An aspartate near the end of a helix stands out at this site, with three nanobody side chains gathered around it. It belongs to the target, a helix-turn-helix transcriptional regulator from Bacillales. None of the binders here has been made or tested; their structures and binding effects are all predictions.

Target sequence: MKLNEWLLNYRKDSGLTQQEVADKAGMARTTYSSIEQGRRKPSVAKAMRIASLLGFKWTLFFDEKLRDSSHCFEDKKVKT

Starting nanobody: QVQLVESGGGLVQPRGSLRLSCAASGFTLGGTVNSWYRQAPGKEREMVSTIIDLLGYINYSDSVKGRFTISRDNAKNTVYLHMNSLKPEDTAVYYCNARDAFIGPWGQGTQVTVSS

Backbone model:
């Protein structure tokens, strides 16, 4: 089981609940929860609706390298 | 050319105020999600405020609630962060971000320093 922590973080930054995301993206809350927990990949249509709502590139659902660059300054290495 | 340019940072006394601006060019801010993030030396970047224009939703981190206000002026294609009651702990580089399903540009950052 693989938690989509990047998606959780976008939702938390927005201040929306899972129910609110699901309602606005046109899906059941249980479907959204399964996507966020990494148990289900969304269709392209669902991916685009979630991405438009929370503000991230829809391709993040399908490419792990893009996930890192969308939530941090991957184009500029951020030193810790 | 999609670009964000932050401005308005500087040196300010404790309990002072600043307004940061983030002007967009090459795209329209309307319909995007806009966030301010900050990063202090030796710390991880943190979300400060997020606005989802289409929903009228605004979120603030607990550390800035009641002191900072995010707003957007669509006619000027600009998002603002109004910072009041500033504390030394607010010292950081502040970054503006705008994003939708296809784009997610970042500004280069503007330094805010609150003297101690």
């Amino acid at each position: 089981m693989k938690l989509n922590e990047w998606l959780l973080n976008y939702r938390k930054d927005s201040g929306l609940t899972q129910q609110e995301v699901a309602d606005k993206a046109g899906m059941a809350r249980t479907t959204y929860s399964s996507i966020e927990q990494g148990r289900r990949k969304p269709s392209v249509a669902k991916a685009m609706r979630i991405a438009s709502l929370l503000g991230f590139k829809w391709t993040l659902f399908f490419d792990e390298k893009l996930r890192d660059s969308s939530h941090c300054f991957e184009d500029k290495k951020v030193k810790t | 050319q999609v670009q964000l340019v932050e401005s308005g940072g500087g040196l300010v006394q404790p309990r002072g105020s600043l307004r940061l601006s983030c002007a967009a060019s090459g795209f329209t801010l309307g319909g995007t999600v806009n966030s301010w993030y900050r990063q202090a030396p030796g710390k991880e970047r943190e979300m400060v405020s997020t606005i989802i224009d289409l929903l009228g939703y605004i979120n603030y981190s607990d550390s800035v609630k009641g002191r900072f206000t995010i707003s957007r002026d669509n006619a000027k294609n600009t998002v603002y962060l109004h910072m009041n009651s500033l504390k030394p702990e607010d010292t950081a580089v502040y970054y503006c971000n705008a994003r939708d399903a296809f784009i997610g540009p970042w500004g280069q950052g503007t330094q805010v320093t609150v003297s101690s």

Numbering runs sequentially along each chain, not by an antibody scheme, and residues belong to the binder unless marked as the target's. The aspartate, target D13, meets binder Y37, M47 and T50, while N59 also reaches its backbone. The CDR2 loop covers target S14 to L16, and CDR3 runs along target G55 to W58. Each step mutates the baseline, the best design so far.

What happens with L55R and Y57W, given that both original residues lean on target L16 and L55 also meets target K24 and L53? The modelled interface deteriorates sharply, and no reliable pose emerges. Two larger side chains may crowd this patch.

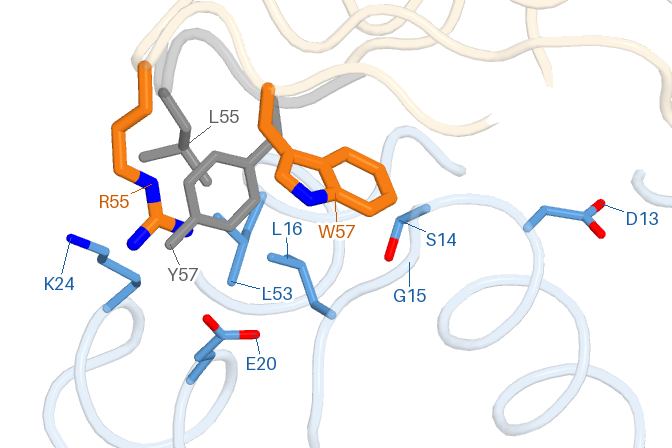
L55R and Y57W overlaid on the earlier pose near target L16, K24 and L53, with old side chains gray, new ones orange and target residues blue. In every panel, a dashed line is a polar contact in that particular model; the description keeps to bonds found in a majority of the models.

How does CDR3 respond to R99N, D100Y and A101M? R99 lies against target Y10 and hydrogen-bonds to the backbone of target G55, while D100 and A101 pair backbone to backbone with target F56 and W58. The variant scores far below the baseline and cannot be placed with confidence. Asparagine may lack arginine's reach, though any of the three could be responsible.

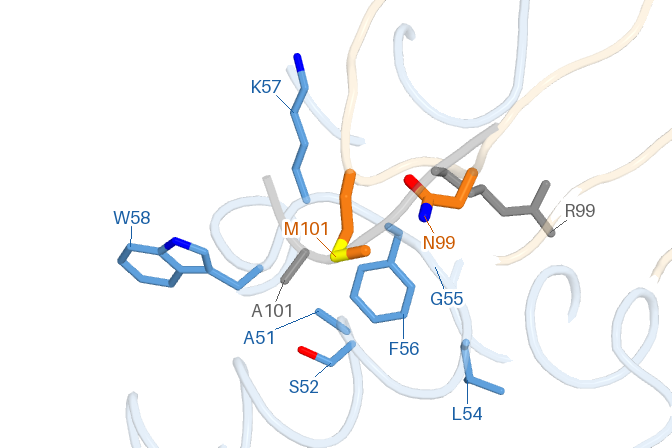
R99N and A101M overlaid on the earlier pose beside target A51, G55 and W58.

Where do L55R, Y57E and F102Y lead? The first two replace contacts with target L16, and F102 rests on target M48 and W58. This combination comes out behind in the prediction. Its placement is uncertain, so contacts offer no explanation.

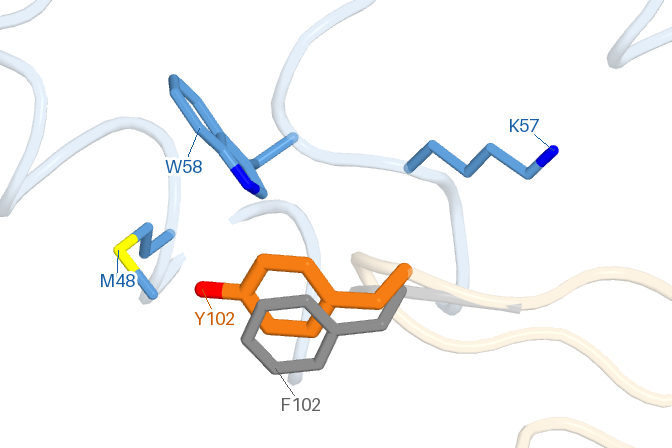
F102Y overlaid on the earlier pose near target M48, K57 and W58.

What about V33L and D100L, where V33 touches target L54 and G55 and the D100 backbone bonds to target F56? The pair is computed to be strongly unfavorable, leaving no dependable pose. Leucine may be too bulky at 33 or too greasy at 100.

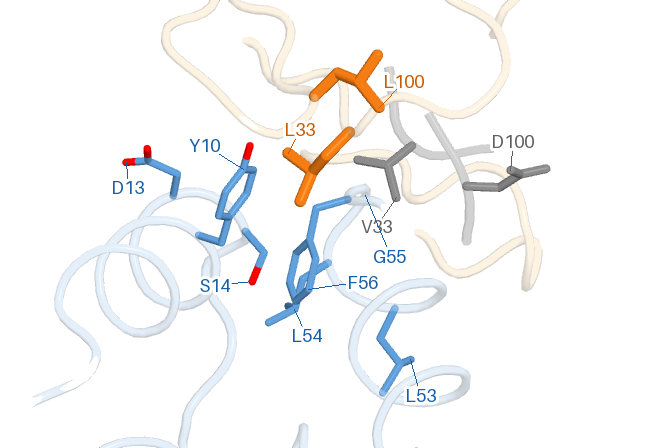
V33L and D100L with target L54, G55 and F56.

What follows from L55D and D100N, which alter the leucine on target L16, K24 and L53 and the aspartate paired with target F56? The modelled interface improves, and both mutations enter the baseline. D55 has no lasting contact yet, and N100 only brushes target A51 and G55 to K57. These contacts do not explain the gain, though moving a negative charge toward target K24 might help.

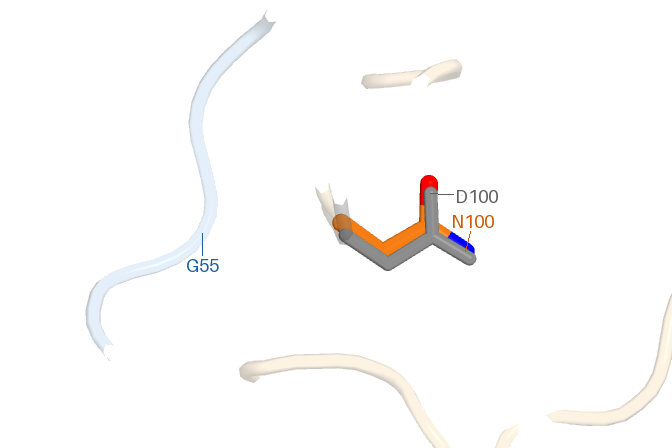
D100N beside target G55.

How do N100M, F102L and P105K fare? N100 grazes the target, F102 sits on target M48 and W58, and P105 has no regular partner. The variant is predicted to bind far more weakly, with no trustworthy placement. Losing the aromatic ring beside target W58 is one plausible cause.

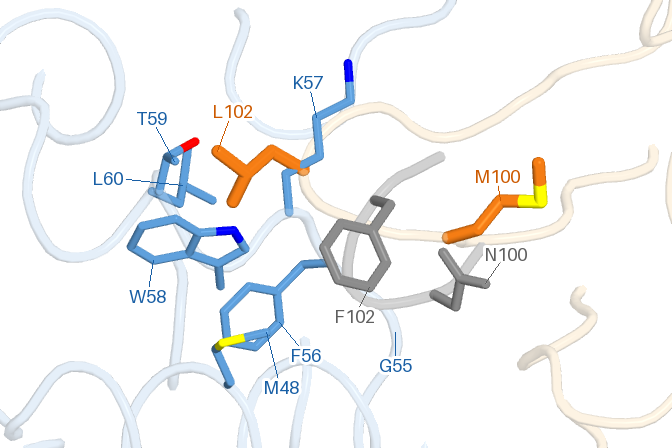
N100M and F102L overlaid on the earlier pose near target M48, F56 and W58.

What do I52S, L54Y and N100Y bring, when I52 covers target S14 and L16, binder L54 meets target K24, and N100 makes only light contact? The design falls far behind in the prediction, and its pose is unresolved. Serine may leave target L16 uncovered, or the tyrosines may not fit.

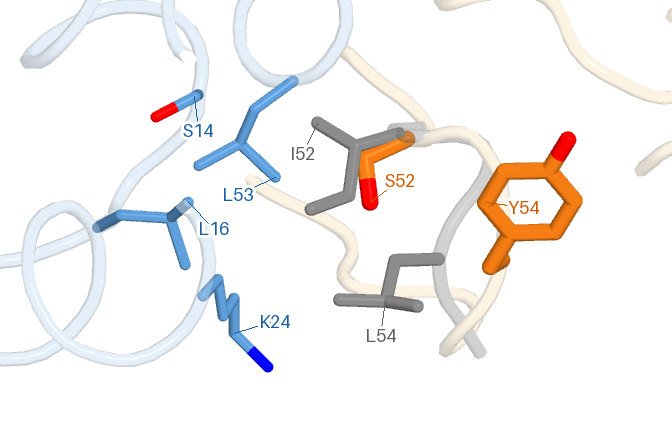
I52S and L54Y overlaid on the earlier pose by target S14, L16 and K24.

What is the effect of A101Q with G104N? A101 nestles against target A51 and S52 and shares a backbone hydrogen bond with target W58; G104 has no consistent contact. The pair scores below the baseline. Q101 only skims target F56 to W58, N104 grazes target Y10, F102 loses target W58, and Y57 trades target G15 for target K24. CDR3 appears to have loosened.

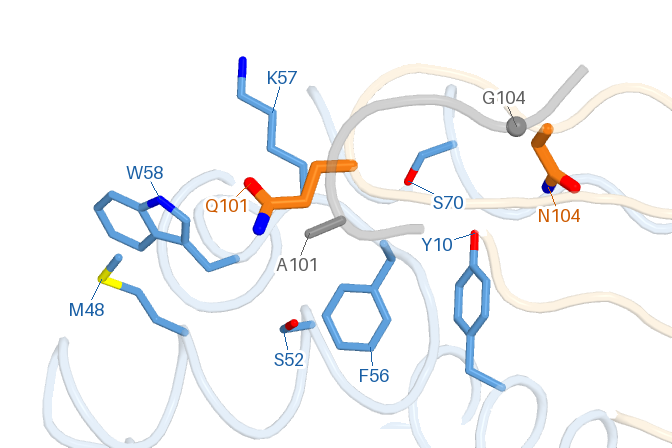
A101Q and G104N with target Y10, S52 and W58.

How much do the conservative swaps L54I and R99K matter, with binder L54 on target K24 and R99 on target Y10 and G55? The modelled interface deteriorates greatly, and no convincing pose remains. Lysine keeps the charge but lacks arginine's flat, hydrogen-bonding guanidinium group, which may be what this spot needs.

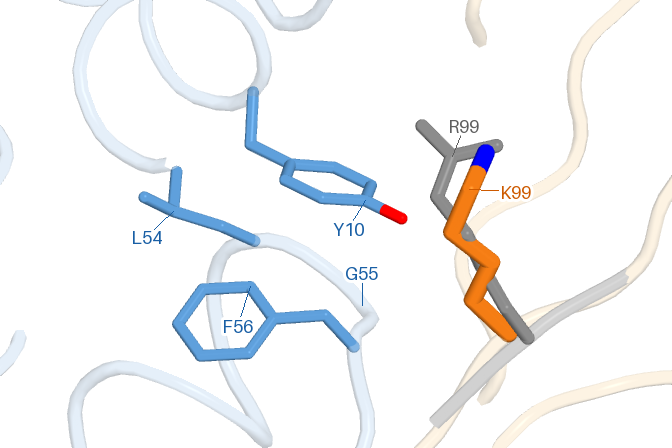
R99K overlaid on the earlier pose beside target Y10 and G55.

What comes of V33Y, T50D and I103L? V33 touches target L54 and G55, T50 hydrogen-bonds to the backbone of target D13, and I103 brushes target K57. The set is computed to be highly unfavorable and has no clear placement. D50 could repel target D13, and tyrosine could overfill valine's space.

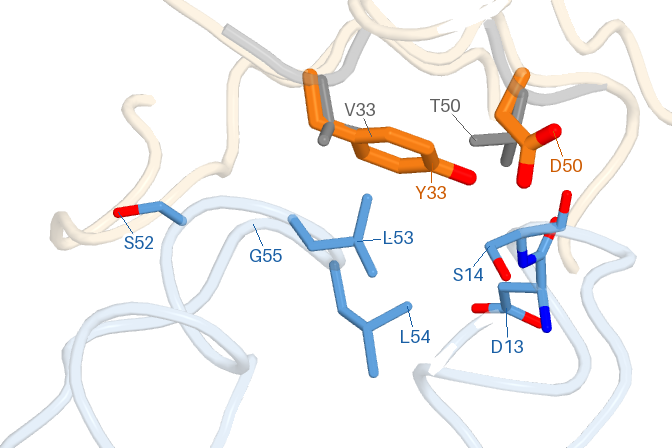
V33Y and T50D overlaid on the earlier pose near target D13, L54 and G55.

Which way do I52M and L54I move things, with I52 on target S14 and L16 and binder L54 on target K24? The variant is predicted to bind more tightly and becomes the baseline. M52 keeps target S14 and exchanges target L16 for target L54, while I54 settles on target L53. Hydrophobic contact with these adjacent leucines probably helps. Because L54I appears here too, R99K looks the likelier culprit in their earlier pairing.

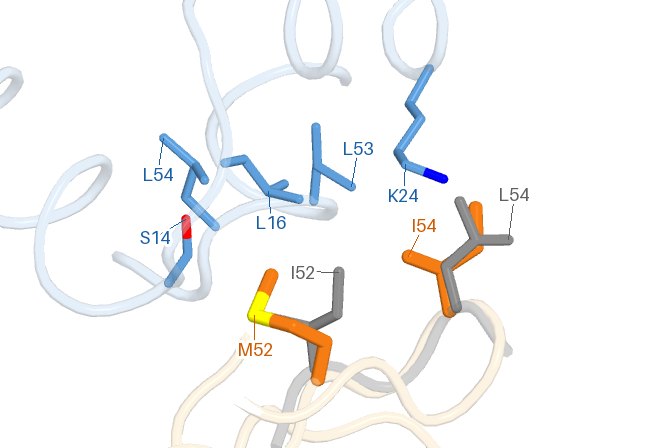
I52M and L54I among target S14, L16, K24, L53 and L54.

What if A101Q returns alongside G56N and P105I? Of the old residues, only A101 holds the target steadily, through target A51 and the backbone of target W58. The trio comes out ahead in the prediction and is carried forward. Q101 keeps those contacts and adds target S52, N56 and I105 find no lasting partners, and N100 loses a backbone bond that the previous baseline made with target F56. The added contact may help, but glutamine's earlier showing suggests its effect depends on its company.

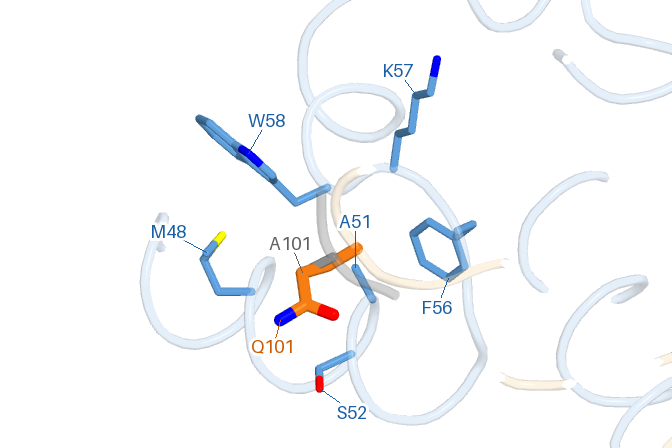
A101Q with target A51, S52 and W58.

How do F102Y and G104N compare, where F102 rests on target M48 and W58 and G104 now grazes target K57? They score about level with the baseline, which stays. Y102 keeps both partners, N104 brushes target Y10 and K57, and R45 picks up target F73. The ring seems to do the same job with or without a hydroxyl.

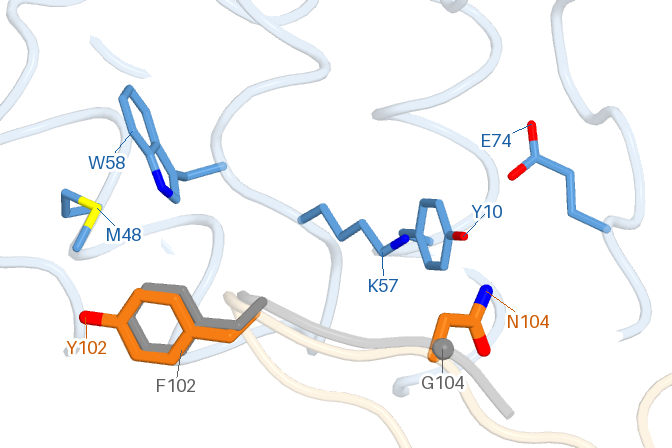
F102Y and G104N near target Y10, M48, K57 and W58.

And if G104N comes with D53E, given that G104 skims target K57 and D53 has no stable contact? The modelled interface is essentially unchanged, and neither mutation is kept. E53 also lacks a partner, and N104 touches target Y10, K57 and F73 only lightly, presumably too lightly to matter.

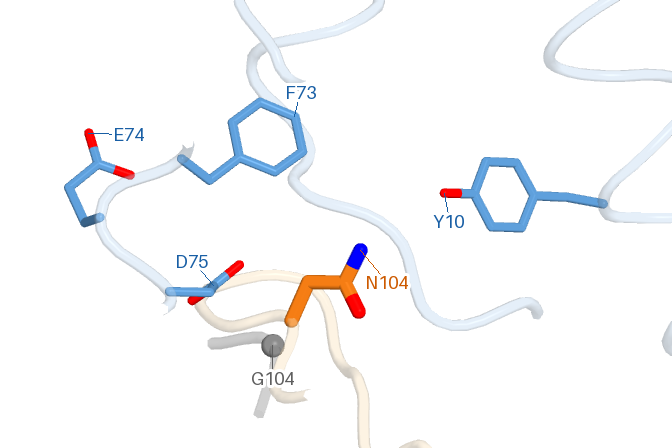
G104N near target Y10 and F73.

What results from V33Y, M52V and R99K? V33 meets target G55, M52 spans target S14 and L54, and R99 holds target Y10 and G55. The variant is predicted to bind much more weakly, without a credible pose. Both V33Y and R99K have accompanied large losses before, though neither is isolated.

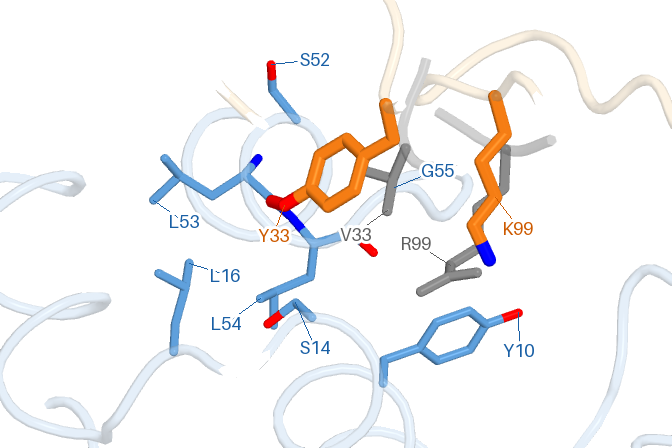
V33Y and R99K with target Y10, L54 and G55.

Where do M52I, Y57W and R99F land, replacing the methionine on target S14 and L54, the tyrosine on target L16 and the arginine on target Y10 and G55? They score far below the baseline, and the binder's position is uncertain. Phenylalanine's side chain cannot donate a hydrogen bond to target G55, which may contribute.

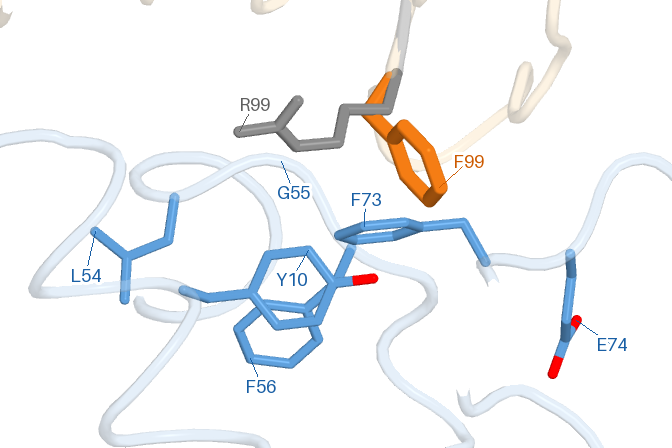
R99F overlaid on the earlier pose beside target Y10, G55 and F73.

What about M52I with Y57T, starting again from M52 on target S14 and L54 and Y57 on target L16? The prediction is roughly a tie, so the baseline stands. I52 covers target S14 and L16, and T57 hydrogen-bonds to target K24. The pose shifts: T50 gains target S14, V33 loses target G55, and N59 moves its hydrogen bonds from the backbone of target K12 and D13 to that of target S14 and G15. Gains and losses apparently cancel.

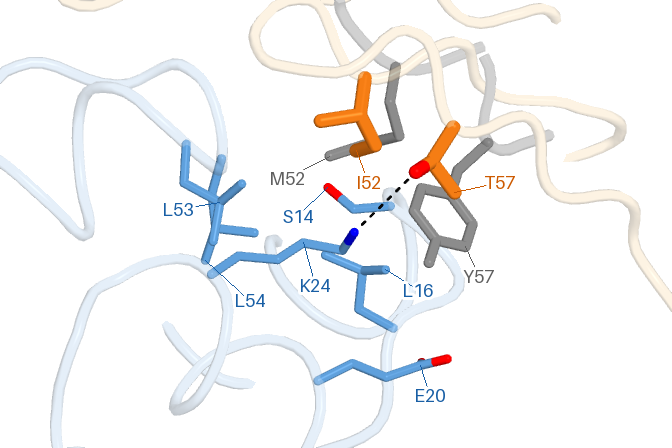
M52I and Y57T with target S14, L16, K24 and L54.

The best design carries I52M, L54I, L55D, G56N, D100N, A101Q and P105I. It scores far above the start, and its interface, modelled with moderate confidence, includes a salt bridge from D55 to target K24.

Final nanobody: QVQLVESGGGLVQPRGSLRLSCAASGFTLGGTVNSWYRQAPGKEREMVSTIMDIDNYINYSDSVKGRFTISRDNAKNTVYLHMNSLKPEDTAVYYCNARNQFIGIWGQGTQVTVSS

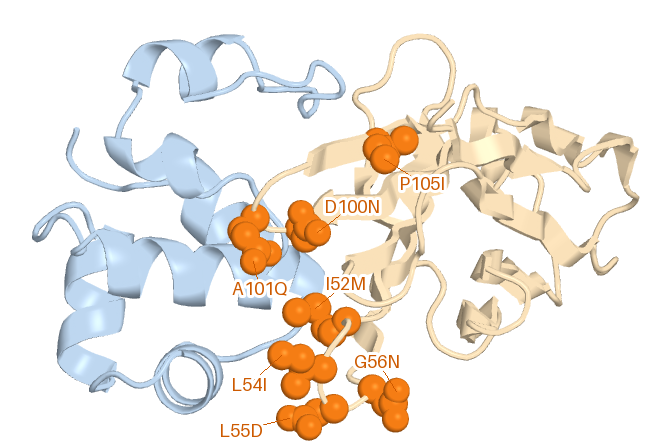
The final complex, with the target pale blue, the binder pale orange and the mutated side chains as orange spheres.

The predictions favor a binder that surrounds target D13 with neutral hydrogen-bonding groups at Y37, T50 and N59, backed by M47. In CDR2 they favor a hydrophobic residue at 52, preferably methionine paired with I54, and aspartate at 55 facing target K24. Y57 covers target L16, though threonine is tolerated there alongside I52. In CDR3 they favor arginine at 99 against target Y10 and G55, a backbone bond from 101 to target W58, and an aromatic ring at 102 over target M48 and W58.

They disfavor designs that replace R99, enlarge V33, put arginine at 55, place an acid at 50 or install a bulky hydrophobic residue at 100. Every step combines mutations, so each of these preferences is an inference from the pattern.